Biochemist: A tryptophan stands out in this site on the target, a DUF5348 domain-containing protein from Pseudomonas. The binder is a nanobody.

The target sequence is MAEQFEPEKTYALHYEGDRLGVVRKGLYYEGPEAWQVGEIKDGTFYYNGKSAGTIEGLIVTRTEPKPVTMLRLVPLEE

The starting binder is EVQLVESGGGVVQPGRSLRLSCAASGFTYDDYIDHWVRQAPGKGLEWIGNIASSGTTYYNPSLKSLVTISRDDSTNTLYLQMNSLRAEDTAIYYCARKVIFPPGYRREVYWGKGTLVTVSS

Structure prediction before any mutation:
């Protein structure tokens, strides 16, 4: 069974080899600025104030903006 | 050309309120997130909060009770309402627009030139 997303953990969000940002306590902070632009809540990835994908295990299937992309949550040691 | 122009800064007494404006012009892309950010003298940038194109807002938890972000889409103007101002709120206030692209695509963040707010008794 693949590891599942745990809201209390901190993760880096990756697109292929690129780190896009950090998820901490369900809140998503993107880019070098680390501004909050989204969140993960109840299995849904929100970006720009709207539903933008779903989470299964540690994979985020991002549906907005198109095209659909697959992002990976990578646990960060605290 | 794209522009963000802040206005409304100035000298205010502690305890007063102030509303800053940011007029956006020249943007042709409609998918973006607008942010307010400030920089106090000798300090780094501090994120205040944002407003999504949907109207959803997120705030820095430490400032959440003191600020309100709104936008008037008919005039393409972003606002920052600040209440109960303190000397520590003295800073240059910037608006910034992050244009949204697919993951791994280019990054476009546009900044205004800033407006100075001085809170002084």

How do they meet?

Structural biologist: The binder's H35, V37, W47, A96, V109 and W111 surround that tryptophan, target W35, while its CDR loops converge on target N48. All structures and binding effects here are computed, with nothing measured.

Biochemist: The opening round is D31S+K98N. Binder D31 in CDR1 hydrogen-bonds to target N48 and pairs with target K50, while K98 in CDR3 pairs with target E30. Are the mutations tolerated?

Structural biologist: No, predicted affinity is lost, and the starting design remains the incumbent. No reliable pose emerges. Removing the charges behind both salt bridges probably hurts, though their effects cannot be separated.

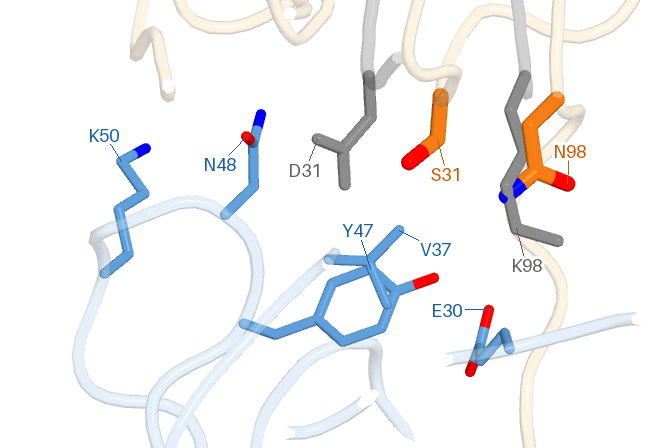
D31S+K98N is shown with old side chains in gray, new ones in orange, and target E30, V37, Y47, N48 and K50 in blue. These views use one predicted model apiece and draw its polar contacts as dashes; the description keeps to bonds found in a majority of the models.

Biochemist: Y29S+Y105F changes residues in CDR1 and CDR3 that have no steady target contact. Is this a worse binder than the incumbent?

Structural biologist: No, it is predicted to bind better and becomes the incumbent. Neither new residue makes steady contact either, so the contacts leave the gain unexplained.

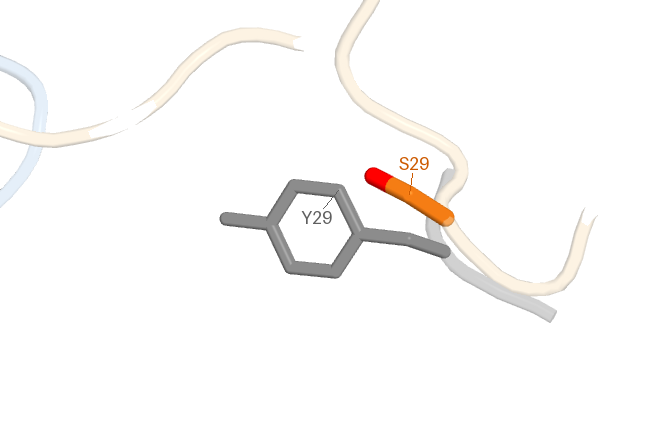
Y29S is shown, with no target residue near enough to draw.

Biochemist: Binder G104 in CDR3 just grazes target Y15. Does G104S disrupt association?

Structural biologist: Yes, modelled association is disrupted, so glycine stays. The variant cannot be placed with confidence. Glycine allows backbone angles that serine disfavors, and the loop may need them after its consecutive prolines.

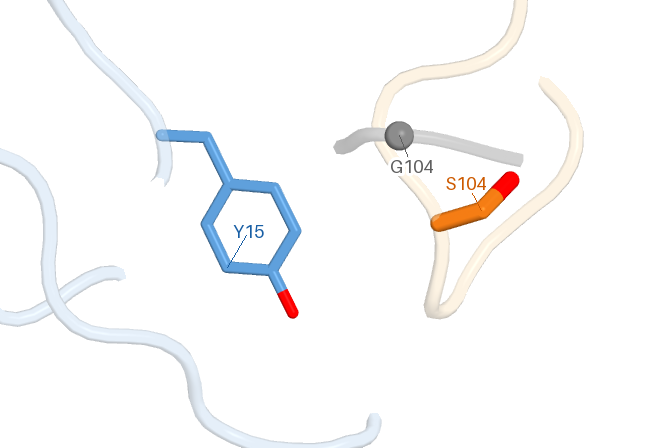
G104S is overlaid on the earlier design's pose beside target Y15.

Biochemist: In I33Q+Y58R+R107M, binder I33 in CDR1 rests against target V37 and N48. Y58 in CDR2 lies on target Q36 and E39, hydrogen-bonding to the latter, and R107 in CDR3 brushes target G31. Is affinity preserved?

Structural biologist: No, predicted affinity falls sharply, and the set is dropped. There is no dependable pose. Making position 33 polar and removing the ring at 58 could both spoil packing, but no single mutation can be blamed.

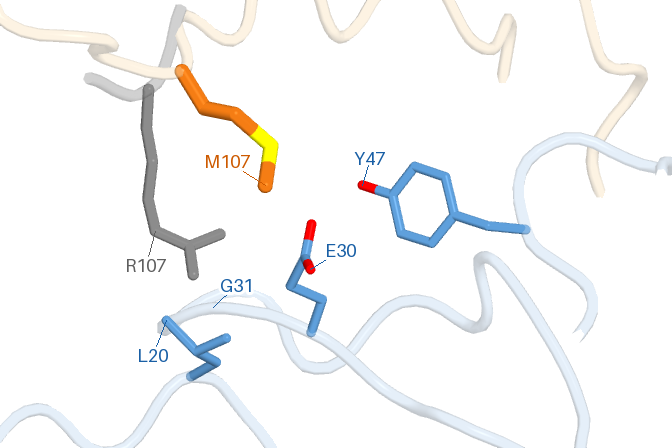
R107M is overlaid on the earlier pose near target L20, E30, G31 and Y47.

Biochemist: R107K alone replaces that arginine at the fringe of target G31. Does it bind worse than the incumbent?

Structural biologist: Yes, it is predicted to bind worse, so arginine stays. The lysine skims target L20, which binder P103 now also contacts. That hardly explains the loss, but positive charge alone seems unable to stand in for arginine.

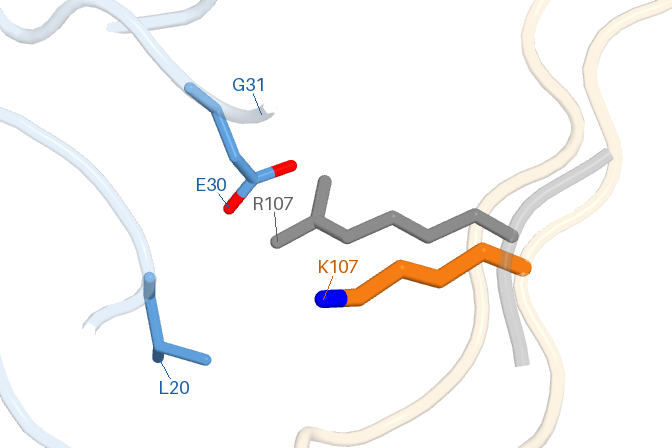
R107K is shown with target L20, E30 and G31.

Biochemist: Binder H35 in CDR1 sits against target W35, and A52 in CDR2 against target N48. Does H35R+A52K disrupt association?

Structural biologist: Yes, severely in the prediction, and neither is kept. No trustworthy pose is found. Long, charged side chains probably fit poorly in these snug positions, though either might account for the loss.

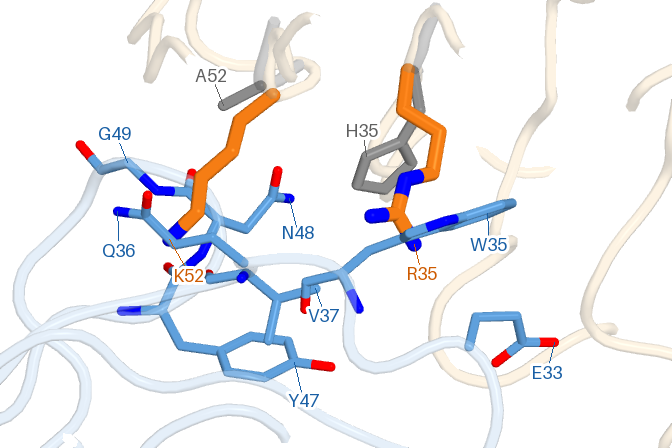
H35R+A52K is overlaid on the earlier pose near target W35, Q36, V37 and N48.

Biochemist: Binder S53 in CDR2 hydrogen-bonds to target N48 through both backbone and side chain. Is S53Q tolerated?

Structural biologist: Yes, with predicted affinity about unchanged, so the incumbent stands. Glutamine loses the side-chain bond but keeps the backbone one, which may suffice here.

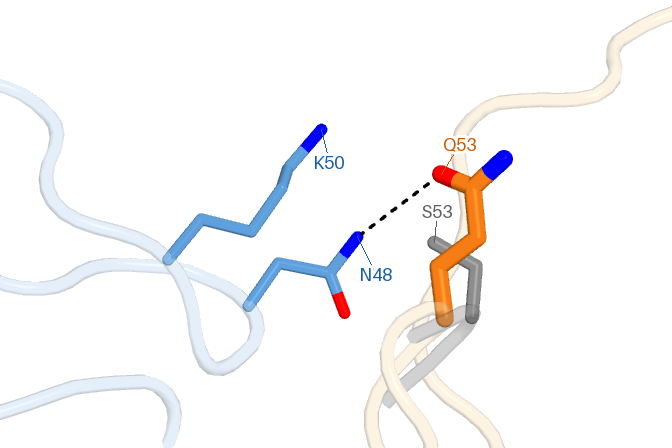
S53Q is shown with target N48 and K50.

Biochemist: S53R replaces the same partner of target N48. Is that a worse binder?

Structural biologist: Yes, it is expected to bind far worse and is discarded. Its pose is uncertain. Arginine may be too bulky, or its charge unwelcome near target K50.

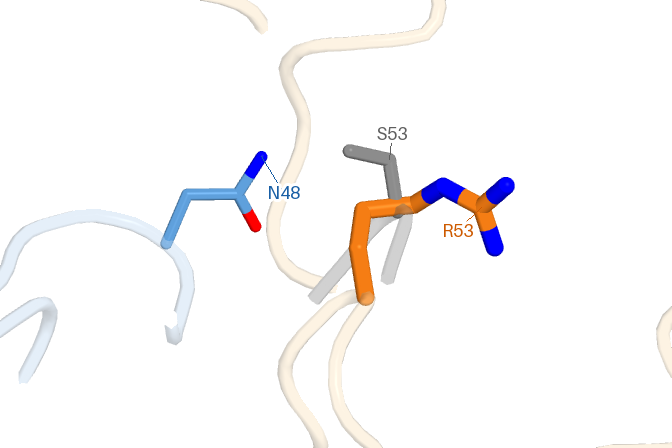
S53R is shown beside target N48.

Biochemist: Does A52Q, changing only the alanine that nestles against target N48, disrupt association?

Structural biologist: Yes, computed association is badly disrupted, so alanine stays. No convincing pose forms. Since even a neutral, longer side chain fares badly, I infer that space is tight here.

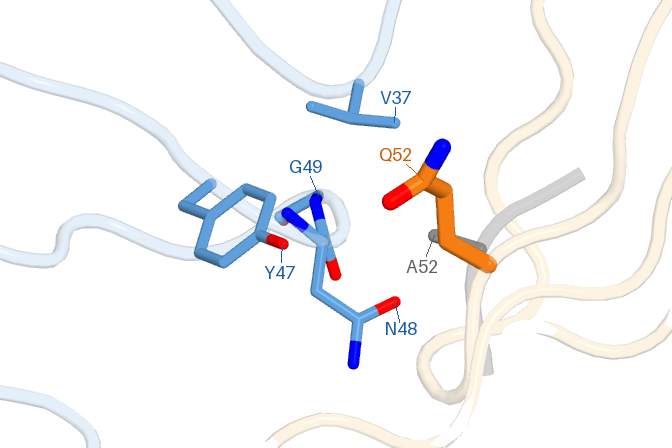
A52Q is shown among target V37, Y47, N48 and G49.

Biochemist: A52G+P102E+R107Y changes that alanine, the CDR3 proline lying against target P65 and P67, and the arginine grazing target G31. Is the combination tolerated?

Structural biologist: Yes, and predicted affinity even improves, making this the incumbent. Binder G52 only brushes target N48, E102 has no steady contact, and Y107 leans on target E30. Binder Y58 gains target G38, while P103 trades target Y15 for Y47 and a backbone hydrogen bond to target R62. Binder S53 loses its backbone bond to target N48, and I100 leaves target P65. CDR3 may have settled more favorably, but the credit belongs to the set.

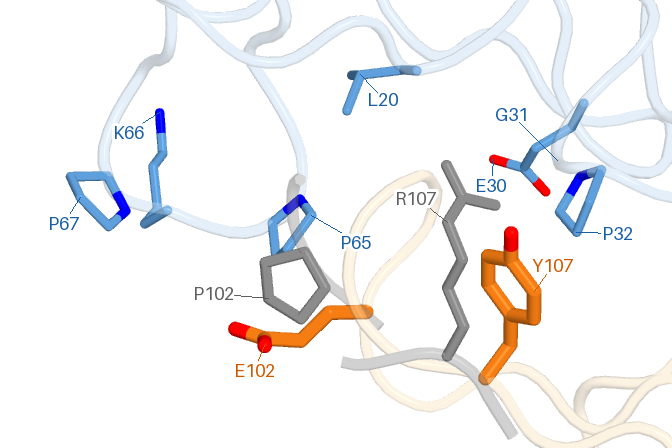
R107Y and P102E are shown with target L20, E30, G31, P65 and P67.

Biochemist: S53Q returns, now that the serine holds target N48 by its side chain alone. Does it bind worse than this incumbent?

Structural biologist: Yes, modelled binding is worse, and serine stays. Glutamine scarcely reaches target N48, and binder I100, F105 and Y107 lose their packing against target N48, R62 and E30, respectively. Without the backbone bond as a fallback, the serine hydroxyl probably matters more. A mutation's effect can depend on its background.

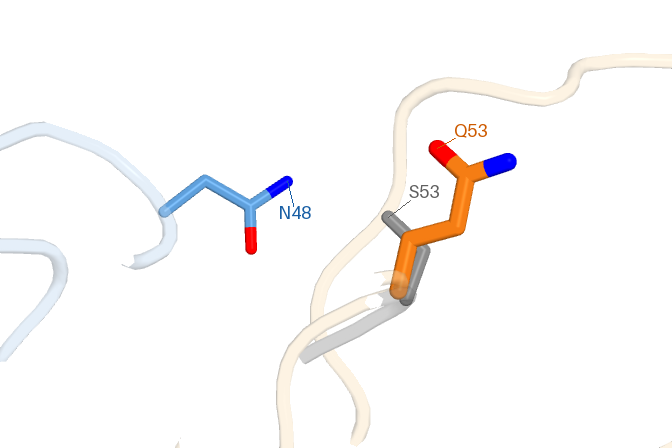
S53Q is shown next to target N48.

Biochemist: Binder S54 in CDR2 hydrogen-bonds to the backbone of target N48. Does S54G disrupt association?

Structural biologist: No, association is predicted to improve, and the mutation is carried forward. Glycine has no steady contact, but binder Y58 gains target V37 and F105 gains target T69. A more accommodating turn may be worth more than the lost bond.

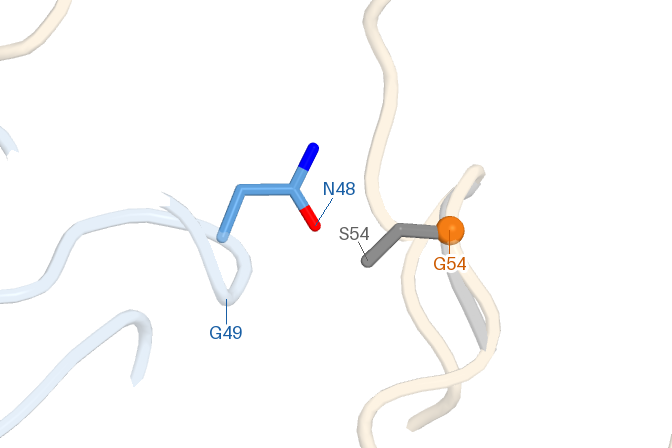
S54G is shown with target N48 and G49.

Biochemist: Binder V109 in CDR3 helps enclose target W35. Is V109L tolerated?

Structural biologist: Yes, and computed affinity rises, giving a new incumbent. Leucine touches the same tryptophan, and its extra carbon plausibly fills the space beside the ring better.

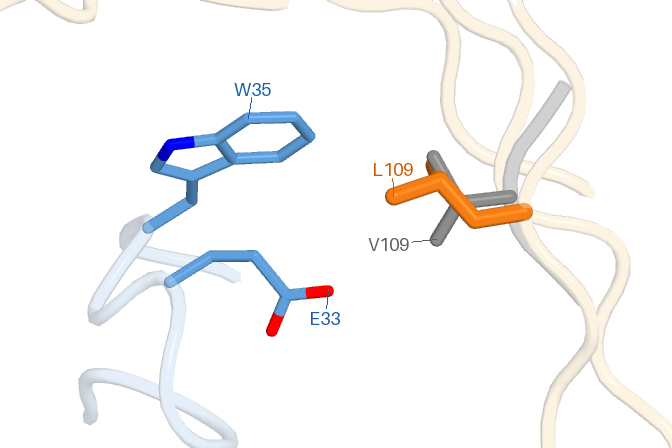
V109L is shown with target E33 and W35.

Biochemist: Binder T56 in CDR2 rests on target G49. Does T56L make a worse binder?

Structural biologist: Yes, predicted binding weakens, so threonine stays. Leucine makes only glancing contact with target G49, and binder Y58 loses target V37. The compact threonine probably sits more easily against that stretch of backbone.

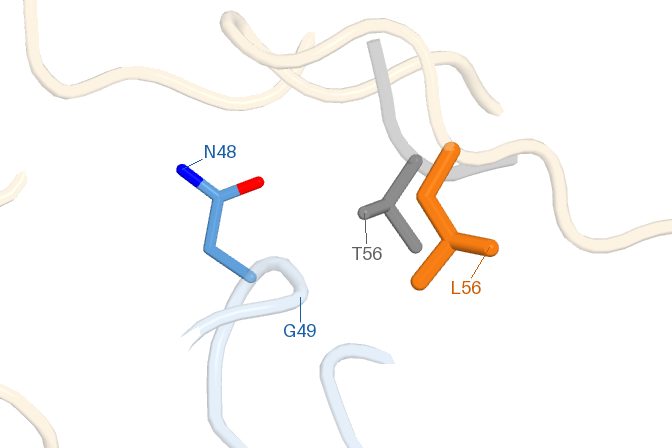
T56L is shown with target N48 and G49.

Biochemist: Binder N50 in CDR2 hydrogen-bonds to the backbone of target Q36. Does N50L disrupt association?

Structural biologist: Yes, modelled association suffers greatly, and asparagine is retained. Leucine touches target Q36 but cannot make that bond. Binder S53 regains its backbone bond to target N48 and P103 reaches target P65, yet the salt bridges to target K50 and E30 vanish, as does binder Y58's contact with target V37. The asparagine may keep the whole interface in register.

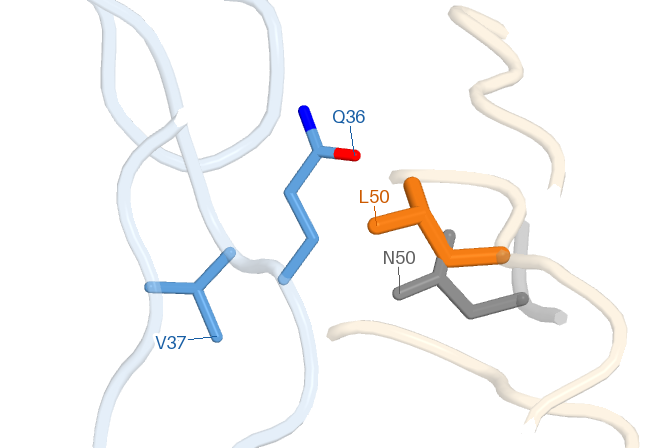
N50L is shown with target Q36 and V37.

Biochemist: In H35F+S53T+F105R, the histidine touches target W35, the serine bonds to target N48, and the phenylalanine now lies on target Y15, L20, T69 and L71. Is affinity preserved?

Structural biologist: No, predicted affinity drops, and the incumbent holds. Binder F35 contacts target W35 and V37, T53 only grazes target N48, and R105 keeps just target Y15 while approaching the like charge of target R62. Binder T56 gains target N48, but D31 and Y32 lose their hydrogen bonds to it, and Y58 loses packing against target E39. Placing a cation on a largely hydrophobic patch beside an arginine is a plausible cause, though this round does not isolate it.

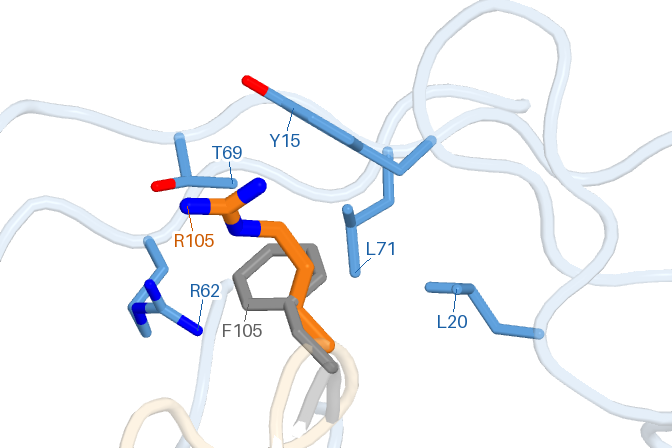
F105R is shown with target Y15, L20, R62, T69 and L71.

Biochemist: Which design comes out best overall?

Structural biologist: The one carrying Y29S+A52G+S54G+P102E+Y105F+R107Y+V109L. It is predicted to bind far better than the start, with moderate confidence in its interface.

Its sequence is EVQLVESGGGVVQPGRSLRLSCAASGFTSDDYIDHWVRQAPGKGLEWIGNIGSGGTTYYNPSLKSLVTISRDDSTNTLYLQMNSLRAEDTAIYYCARKVIFEPGFRYELYWGKGTLVTVSS

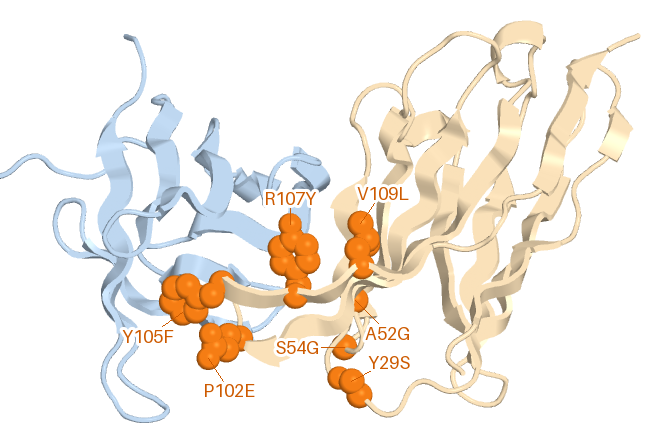
The whole final complex is shown with the target pale blue, the binder pale orange, and side chains that differ from the start as orange spheres.

Biochemist: So what does this target want from a binder?

Structural biologist: The predictions favor a mostly hydrophobic pocket for target W35, built from binder H35, V37, W47, A96 and W111, with leucine preferred over valine at 109. Around target N48, they favor hydrogen bonds from binder D31, S53 and the Y32 backbone, packing from I33 and I100, a tiny residue at 52 and glycine at 54, with compact T56 alongside.

They also favor binder N50 for its bond to the target Q36 backbone, Y58 along target Q36 to E39, and the charges of binder D31 and K98 opposite target K50 and E30. In CDR3, the favored design keeps G104, lays F105 on the patch around target Y15 and L71, and sets Y107 against target E30.

They disfavor long side chains at binder 52, arginine at 53, leucine at 50 or 56, serine at 104 and lysine at 107. Less certainly, since these came in combinations, they argue against removing the salt bridges or putting arginine at binder 35, 58 or 105.